# Editing a nanobody against a CARD domain-containing protein

The starting design is a nanobody (VHH) that meets its target, a CARD domain-containing protein from Percomorphaceae, through its CDR1 and CDR3 loops. All structures and binding effects here come from computation rather than measurement.

Target: MLFSVRSQFVDAVSDPVLNKMLDQLLQQDIINDEEKDSVATKTKADKARTLIDMVRKKGARASSDVIKLIRKLDVHLSEKLHLS

Starting design: DVQLVESGGGLVNPGGSLRLSCAASGRTFSARDMGWFRQAPGKEREFVVAINSDGSTKDAVSLEGRFTISRDNAKNTVYLQINSLRPEDTAVYYCASEIFPLGPISSDESQYDYWGQGTLVTVSS

This is the structural model for those sequences.
């Protein structure tokens, strides 16, 4: 799922939404502090690539959680990615 | 991964009270919204009450305040206190969790990500 939308996500996501995603993923222990810090130092496009690839590697549950998170944070992005 | 296990259901007399428990496994319980839903025989599942991470609650207006939710974050447990039980309260009661509580407490079951298997409450007629 997330792999098929990877390039669209990278192109369309805003930096404020990425930062909110990182905060929520840390809050729910889906990522740890080291992972968040490694992503936070990157440019927007690299941040988005790193986030989506990192979540994909964590498995199907983490990927499903990120999809739910996108739907809650940015309805327009969710619609553009056909995530509903 | 989050598991929710309800307990405390059983047979009760009308006018009685019952306290249900929902034990949550996994980390981050204290950061999640928790809710109770119920499904009576032949009916759709309906919202009962929910509590957010700061202790604020929302309840179904039709239930007239007879249902009170509370949480104990040290025990990773949410409770449902049911008072003045009526035969129409007979249902399977489900505990549910919303992992990303980014808006107001929701009464919409589609917003809840994890669900228990339920505990049966039967109120004698």
């Amino acid at each position: 799922m997330l792999f098929s939308v990877r390039s669209q996500f990278v192109d369309a996501v805003s930096d404020p939404v990425l930062n909110k995603m990182l905060d929520q993923l840390l809050q729910q222990d889906i990522i740890n502090d080291e992972e968040k810090d490694s992503v936070a130092t990157k440019t927007k496009a690299d941040k988005a690539r790193t986030l989506i690839d990192m979540v994909r590697k964590k498995g199907a549950r983490a990927s499903s959680d990120v999809i739910k998170l996108i739907r809650k944070l940015d309805v327009h992005l969710s619609e553009k990615l056909h995530l509903s | 991964d989050v598991q929710l296990v309800e307990s405390g259901g059983g047979l009760v007399n009308p006018g009685g009270s019952l306290r249900l428990s929902c034990a949550a496994s996994g980390r981050t319980f204290s950061a999640r919204d928790m809710g109770w839903f119920r499904q009576a025989p032949g009916k759709e599942r309906e919202f009962v009450v929910a509590i957010n991470s700061d202790g604020s609650t929302k309840d179904a207006v039709s239930l007239e305040g007879r249902f009170t939710i509370s949480r104990d974050n040290a025990k990773n447990t949410v409770y449902l206190q049911i008072n003045s039980l009526r035969p129409e309260d007979t249902a399977v009661y489900y505990c549910a969790s919303e992992i990303f509580p980014l808006g107001p407490i929701s009464s919409d079951e589609s917003q809840y990500d994890y669900w228990g298997q339920g505990t049966l409450v039967t109120v004698s007629s």

Numbering is sequential along each chain, without an antibody scheme. In CDR3, F100 lies among target Q24, Q28, I30, D65 and L69, flanked by I99 and L102, while E98 and D113 pair with target K72 and K68. In CDR1, R27, T28 and A31 meet the target's Q27, Q28 and D29. Each trial edits the baseline, the best design so far.

## Trial 1

Problem: What does T28→K/F100→L do?

Solution: The pair comes out behind in the prediction. Binder T28 had hydrogen-bonded to target Q28, and F100 had filled a partly hydrophobic patch. The variant cannot be placed reliably, and either edit could be responsible.

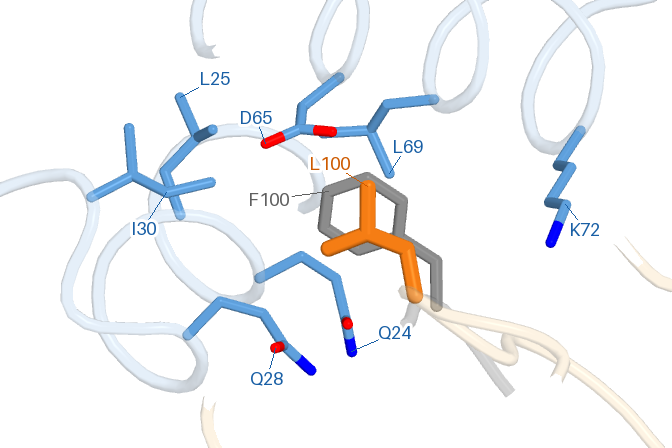
F100→L near target Q24, I30 and L69, with the old side chain gray, the new one orange and target residues blue. In every panel, a dashed line is a polar contact in that particular model; only those that persist from model to model count as bonds in the text.

## Trial 2

Problem: How does F100→Q fare alone?

Solution: It is expected to reduce affinity. Again no dependable pose emerges. A flexible, polar amide is probably a poor substitute for the ring against target I30 and L69.

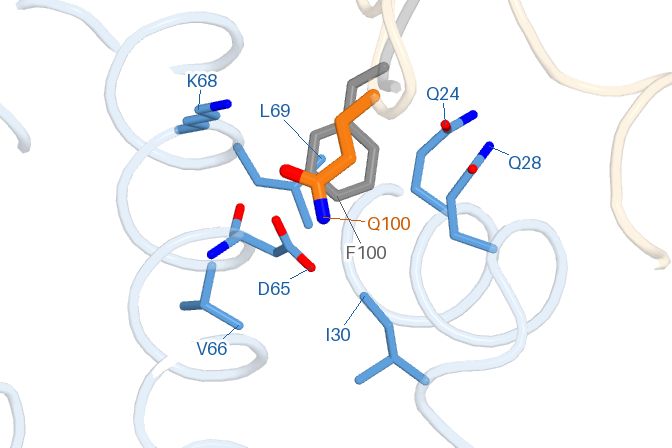
F100→Q among target Q24, I30, D65 and L69.

## Trial 3

Problem: What follows from L102→Q/Y114→D, both in CDR3?

Solution: The predicted effect is positive, and both edits enter the baseline. Binder L102 rested against target Q24 and L73; glutamine hydrogen-bonds to Q24 and leans on K72. Binder D114 replaces tyrosine's hydrogen bond to target R61 with a salt bridge. Target K72 also trades its backbone hydrogen bond with binder F100 for bonds with Q111 and D113. Better polar pairing may explain the gain, though neither edit is isolated.

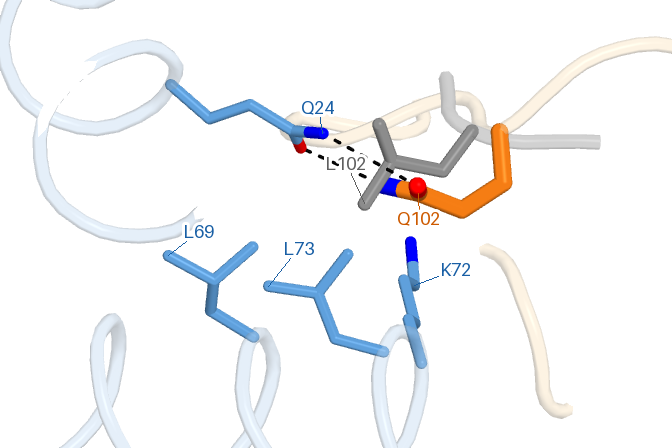
L102→Q beside target Q24, K72 and L73.

## Trial 4

Problem: Does the CDR3 edit E98→D matter?

Solution: It is expected to enhance affinity and is carried forward. Both acids form a salt bridge with target K72, so the contacts do not explain the gain. The shorter side chain may hold that pairing with less freedom to lose.

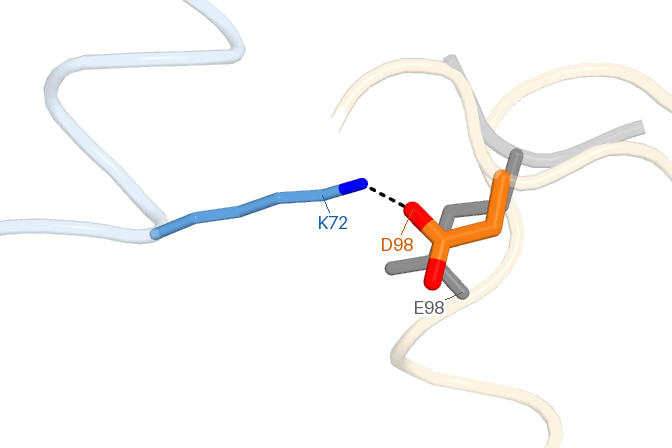
E98→D with target K72.

## Trial 5

Problem: What comes of R27→Q/A31→N/F100→T?

Solution: The variant falls far behind in the prediction, and its position on the target is uncertain. In the current baseline, binder R27 pairs with target D65, close to the like-charged R61, and A31 only grazes the target. F100 now also reaches target L25 and K68. Small, polar threonine probably cannot cover that surface, but the other edits may contribute.

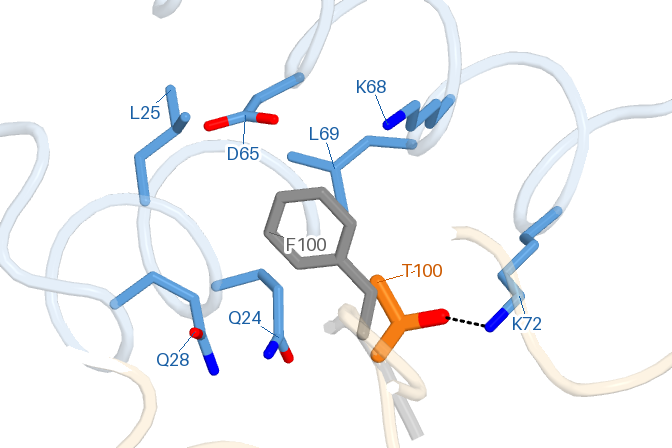
F100→T among target Q24, L25, D65 and L69.

## Trial 6

Problem: What does A31→T do in CDR1?

Solution: The predicted effect is neutral, so the baseline stands. Alanine brushed target Q27 and Q28, whereas threonine hydrogen-bonds to Q28. The new bond may only repay the cost of taking both groups out of water.

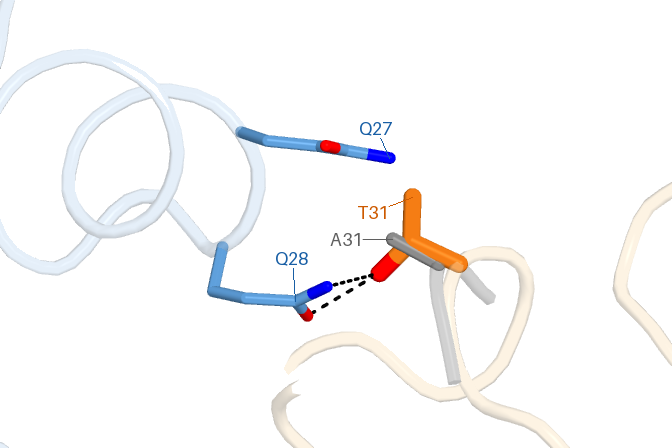
A31→T beside target Q27 and Q28.

## Trial 7

Problem: How does I99→M/Q102→L/D114→Y compare?

Solution: It is expected to reduce affinity greatly. Binder M99 keeps the backbone hydrogen bond to target Q28 and extends to I30 and D65. Binder L102 regains target L73 but cannot hydrogen-bond to Q24. At binder position 114, a salt bridge, by now with target K68, gives way to a hydrogen bond with D65. The lost polar pairings may matter, but no single edit can be blamed.

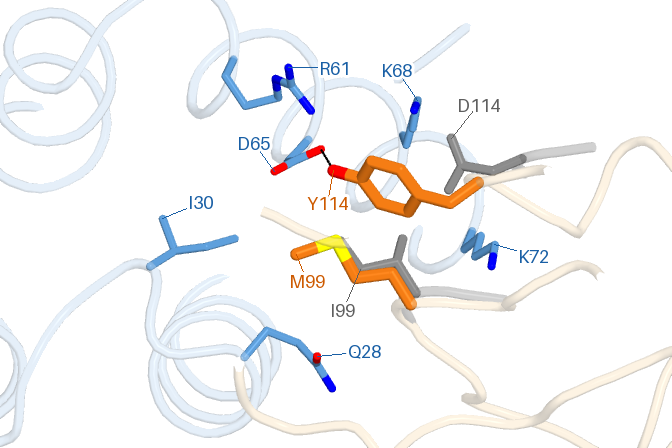
I99→M and D114→Y with target Q28, I30, R61, D65 and K68.

## Trial 8

Problem: What is the effect of G26→N/I99→S?

Solution: The predicted effect is negative. Position 26 in CDR1 makes no lasting contact either way. Binder S99 retains the backbone bond to target Q28 but loses isoleucine's snug fit against it, and binder D113 loses its salt bridge to target K72. Replacing glycine could also restrict the loop, so the cause stays open.

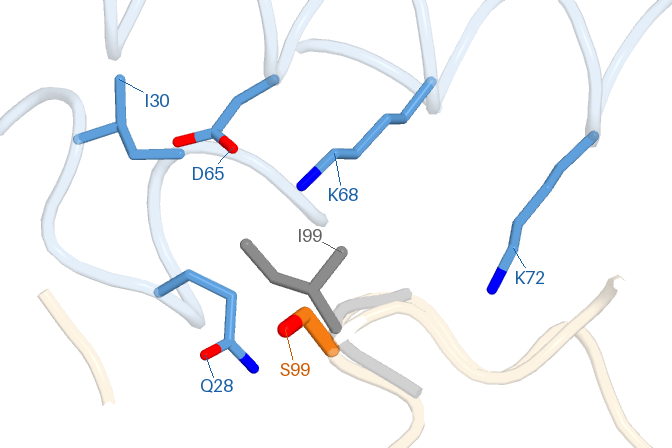
I99→S near target Q28, I30 and D65.

## Trial 9

Problem: Where does R27→N/F100→Y leave the design?

Solution: It comes out far behind in the prediction. Binder N27 loses the salt bridge to target D65 and only skims Q28 and D29. Binder Y100 hydrogen-bonds to D65 but leaves target L25, I30 and K68. Its hydroxyl may draw the ring away from the hydrophobic residues, although the lost charge could also count.

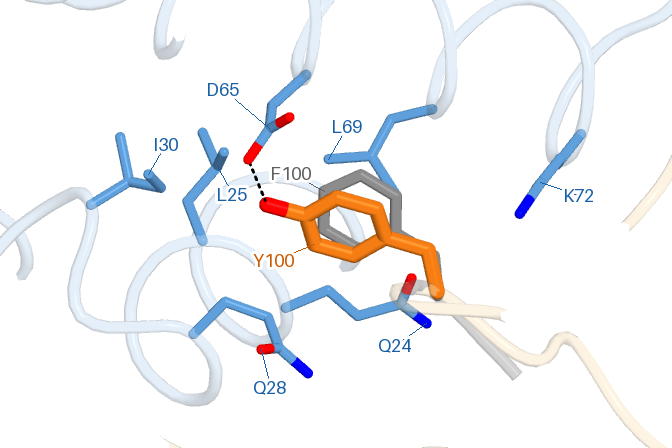
F100→Y among target L25, I30, D65 and L69.

## Trial 10

Problem: What happens with G26→S/D98→N/F100→W?

Solution: The predicted effect is strongly negative. Binder S26 stays off the interface, and N98 turns the salt bridge with target K72 into a neutral hydrogen bond. Binder W100 keeps phenylalanine's neighbors, adds K72 and bonds to the backbone of target D65, while binder Q102 loses touch with K72. Lost charge or crowding by the larger ring may outweigh the added contact.

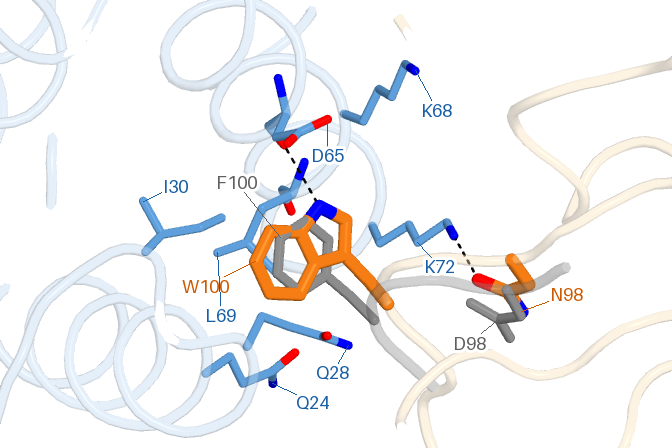
F100→W and D98→N with target Q24, D65, L69 and K72.

## Trial 11

Problem: How does T28→A fare by itself?

Solution: It comes out behind in the prediction. Binder T28 has no persistent contact in this baseline, while alanine settles against target Q28. The contacts do not account for the loss.

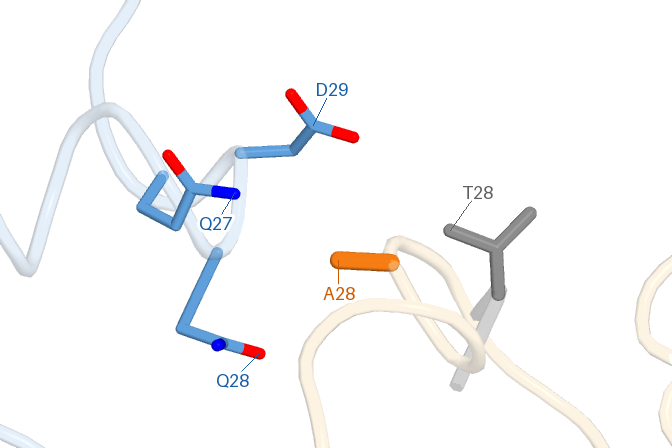
T28→A near target Q27, Q28 and D29, with the old binder laid onto the new pose.

## Trial 12

Problem: What does F100→L do alone?

Solution: A large reduction in affinity is expected. Leucine keeps target Q24 and L69 but shifts toward K72 and L73, abandoning L25, Q28, I30, D65 and K68. Binder Q102 also loses its hold on target Q24 and K72. Hydrophobicity alone seems insufficient: the ring's shape probably fills the patch and positions the neighboring loop.

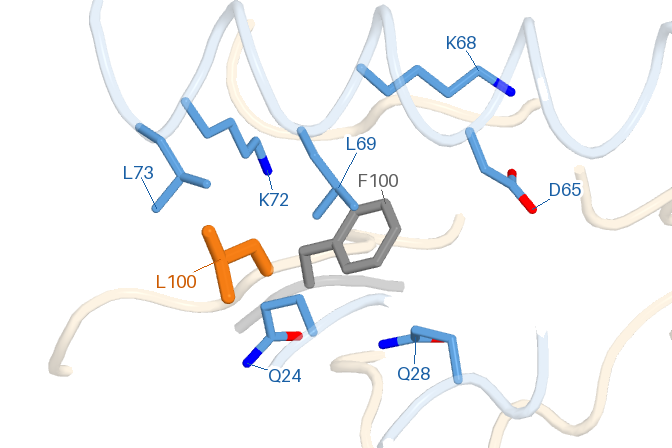
F100→L among target Q24, L69, K72 and L73.

## Trial 13

Problem: What results from T28→A/A31→T/D114→Y?

Solution: The combination comes out ahead in the prediction and becomes the baseline. Binder A28 rests against target Q28, while T31 hydrogen-bonds to Q28 and touches Q27. Binder Y114 gives up the salt bridge to target K68, lying against R61 and hydrogen-bonding to D65. Binder R27 moves away from target R61 to pair with D29, binder D1 pairs with R61, and binder R32 bonds to target Q28.

Alone, T28→A was unfavorable and A31→T neutral, and D114→Y was part of an unfavorable set. The gain may therefore depend on the edits settling together.

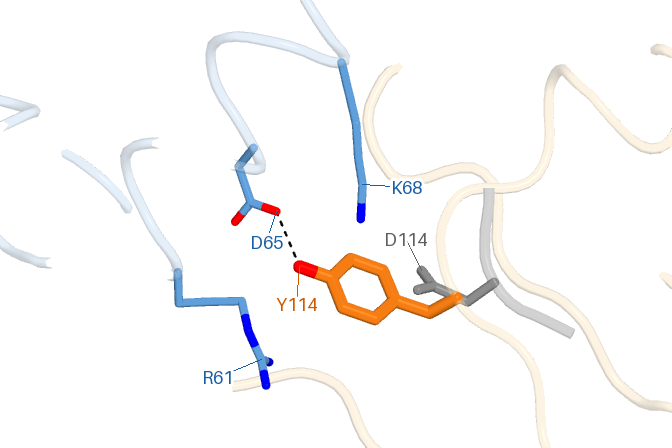
D114→Y beside target R61, D65 and K68.

## Trial 14

Problem: What do S53→G/P104→D, in CDR2 and CDR3, change?

Solution: The pair comes out level in the prediction and is not kept. Neither position holds a stable contact before or after, which probably explains the tolerance. Binder F100 gains a contact with target K72, to no evident benefit.

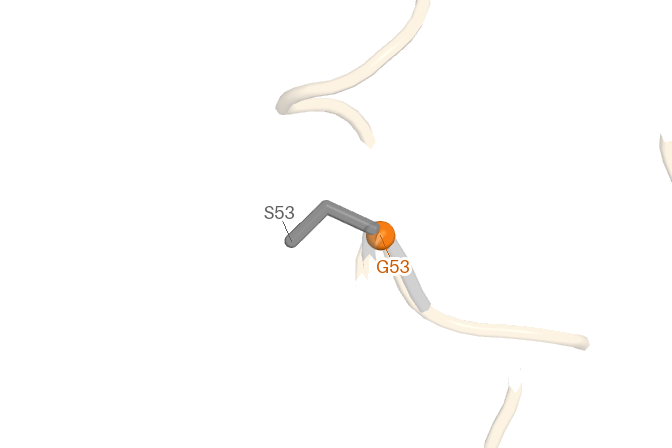
S53→G, with no target residue close enough to be drawn.

## Trial 15

Problem: How does R27→K/R32→M/Q111→D fare?

Solution: It is expected to reduce affinity. Binder K27 stays positive but loses the salt bridge to target D29, and M32 cannot keep arginine's hydrogen bond to target Q28. Binder D111 preserves the backbone bond to target K72. The loosened CDR1 is a plausible cause, though the edits are not separated.

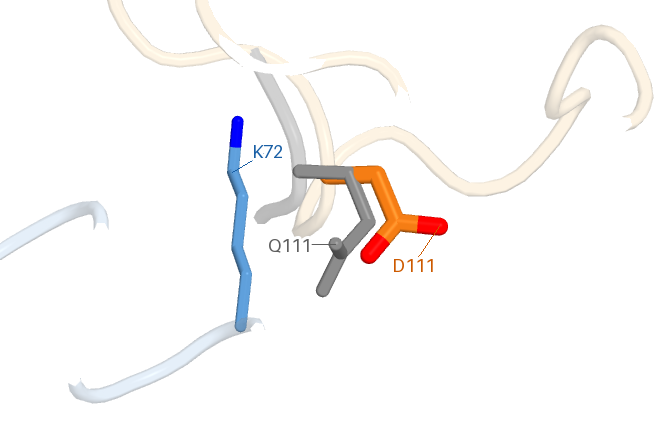
Q111→D with target K72.

## Trial 16

Problem: What comes of F100→K/D113→W?

Solution: The predicted effect is strongly negative, and no trustworthy pose is found. Lysine puts a charge where the ring met target L25, I30 and L69. Tryptophan removes the acid that lay against target K68 and paired with K72. Either edit could disrupt the interface.

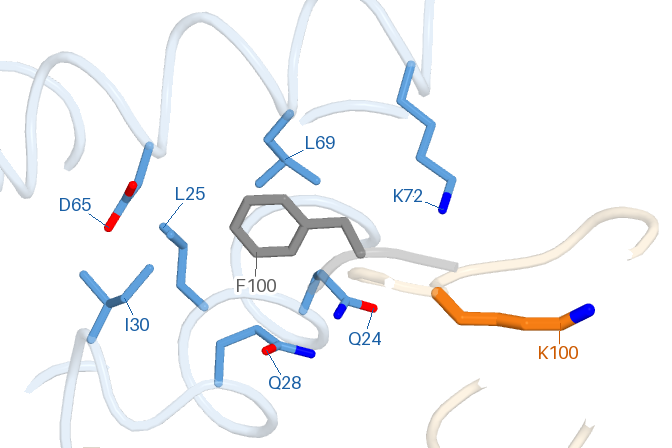
F100→K among target L25, I30, L69 and K72.

## Trial 17

Problem: What does T31→N/F100→V do?

Solution: The pair lands far behind in the prediction, with its placement unresolved. Binder T31 had engaged target Q27 and Q28, and what asparagine does there is unknown. Valine is probably too short to span F100's patch, consistent with the leucine result.

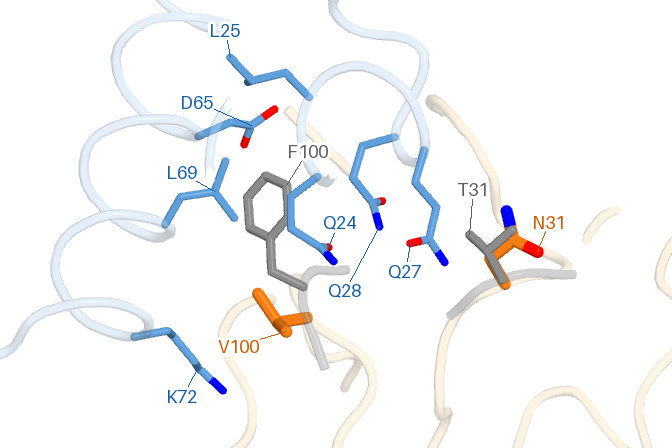
F100→V and T31→N with target Q24, Q27, Q28 and L69.

## Trial 18

Problem: How does Q102→Y fare alone?

Solution: It is expected to reduce affinity sharply. Tyrosine lies against target Q24, K72 and L73 but loses glutamine's hydrogen bond to Q24. Binder F100 also slips off target L25 and I30. As with leucine here, reaching L73 seems a poor exchange for that bond, and the bulky ring may displace F100.

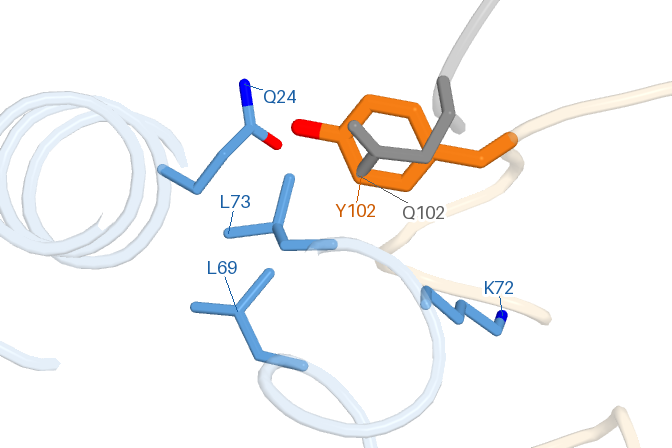
Q102→Y beside target Q24, K72 and L73.

## The resulting design

The best design comes from trial 13. It carries T28→A/A31→T/E98→D/L102→Q, with tyrosine restored at 114. It comes out far ahead of the start in the prediction, and its modelled interface is moderately confident.

Final design: DVQLVESGGGLVNPGGSLRLSCAASGRAFSTRDMGWFRQAPGKEREFVVAINSDGSTKDAVSLEGRFTISRDNAKNTVYLQINSLRPEDTAVYYCASDIFPQGPISSDESQYDYWGQGTLVTVSS

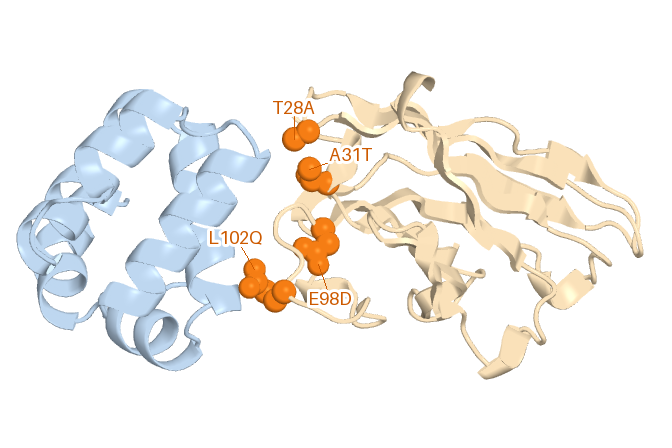
The final complex, with the target pale blue, the binder pale orange and side chains that differ from the start as orange spheres.

## What this target wants from a binder

The predictions favor phenylalanine at binder position 100, against the largely helical patch formed by target Q24, L25, Q28, I30, D65 and L69. Every variant replacing it falls behind, although only glutamine and leucine were tried alone.

Around that ring, they favor matched polar partners: binder Q102 for target Q24, and acids at binder positions 98 and 113 for target K72, with aspartate preferred over glutamate at 98. Binder I99 supplies a backbone bond to target Q28, and neither variant replacing it improves matters.

At the edge, they favor binder R27 opposite target D29 and binder R32 opposite target Q28. Binder A28, T31 and Y114 are favored as a set, engaging target Q27, Q28, R61 and D65, with framework D1 also pairing with R61.

The predictions argue against replacing F100, putting leucine or tyrosine at 102, or removing the charges that pair with the target. They also caution against trusting added contacts, since several variants gain some and still come out behind.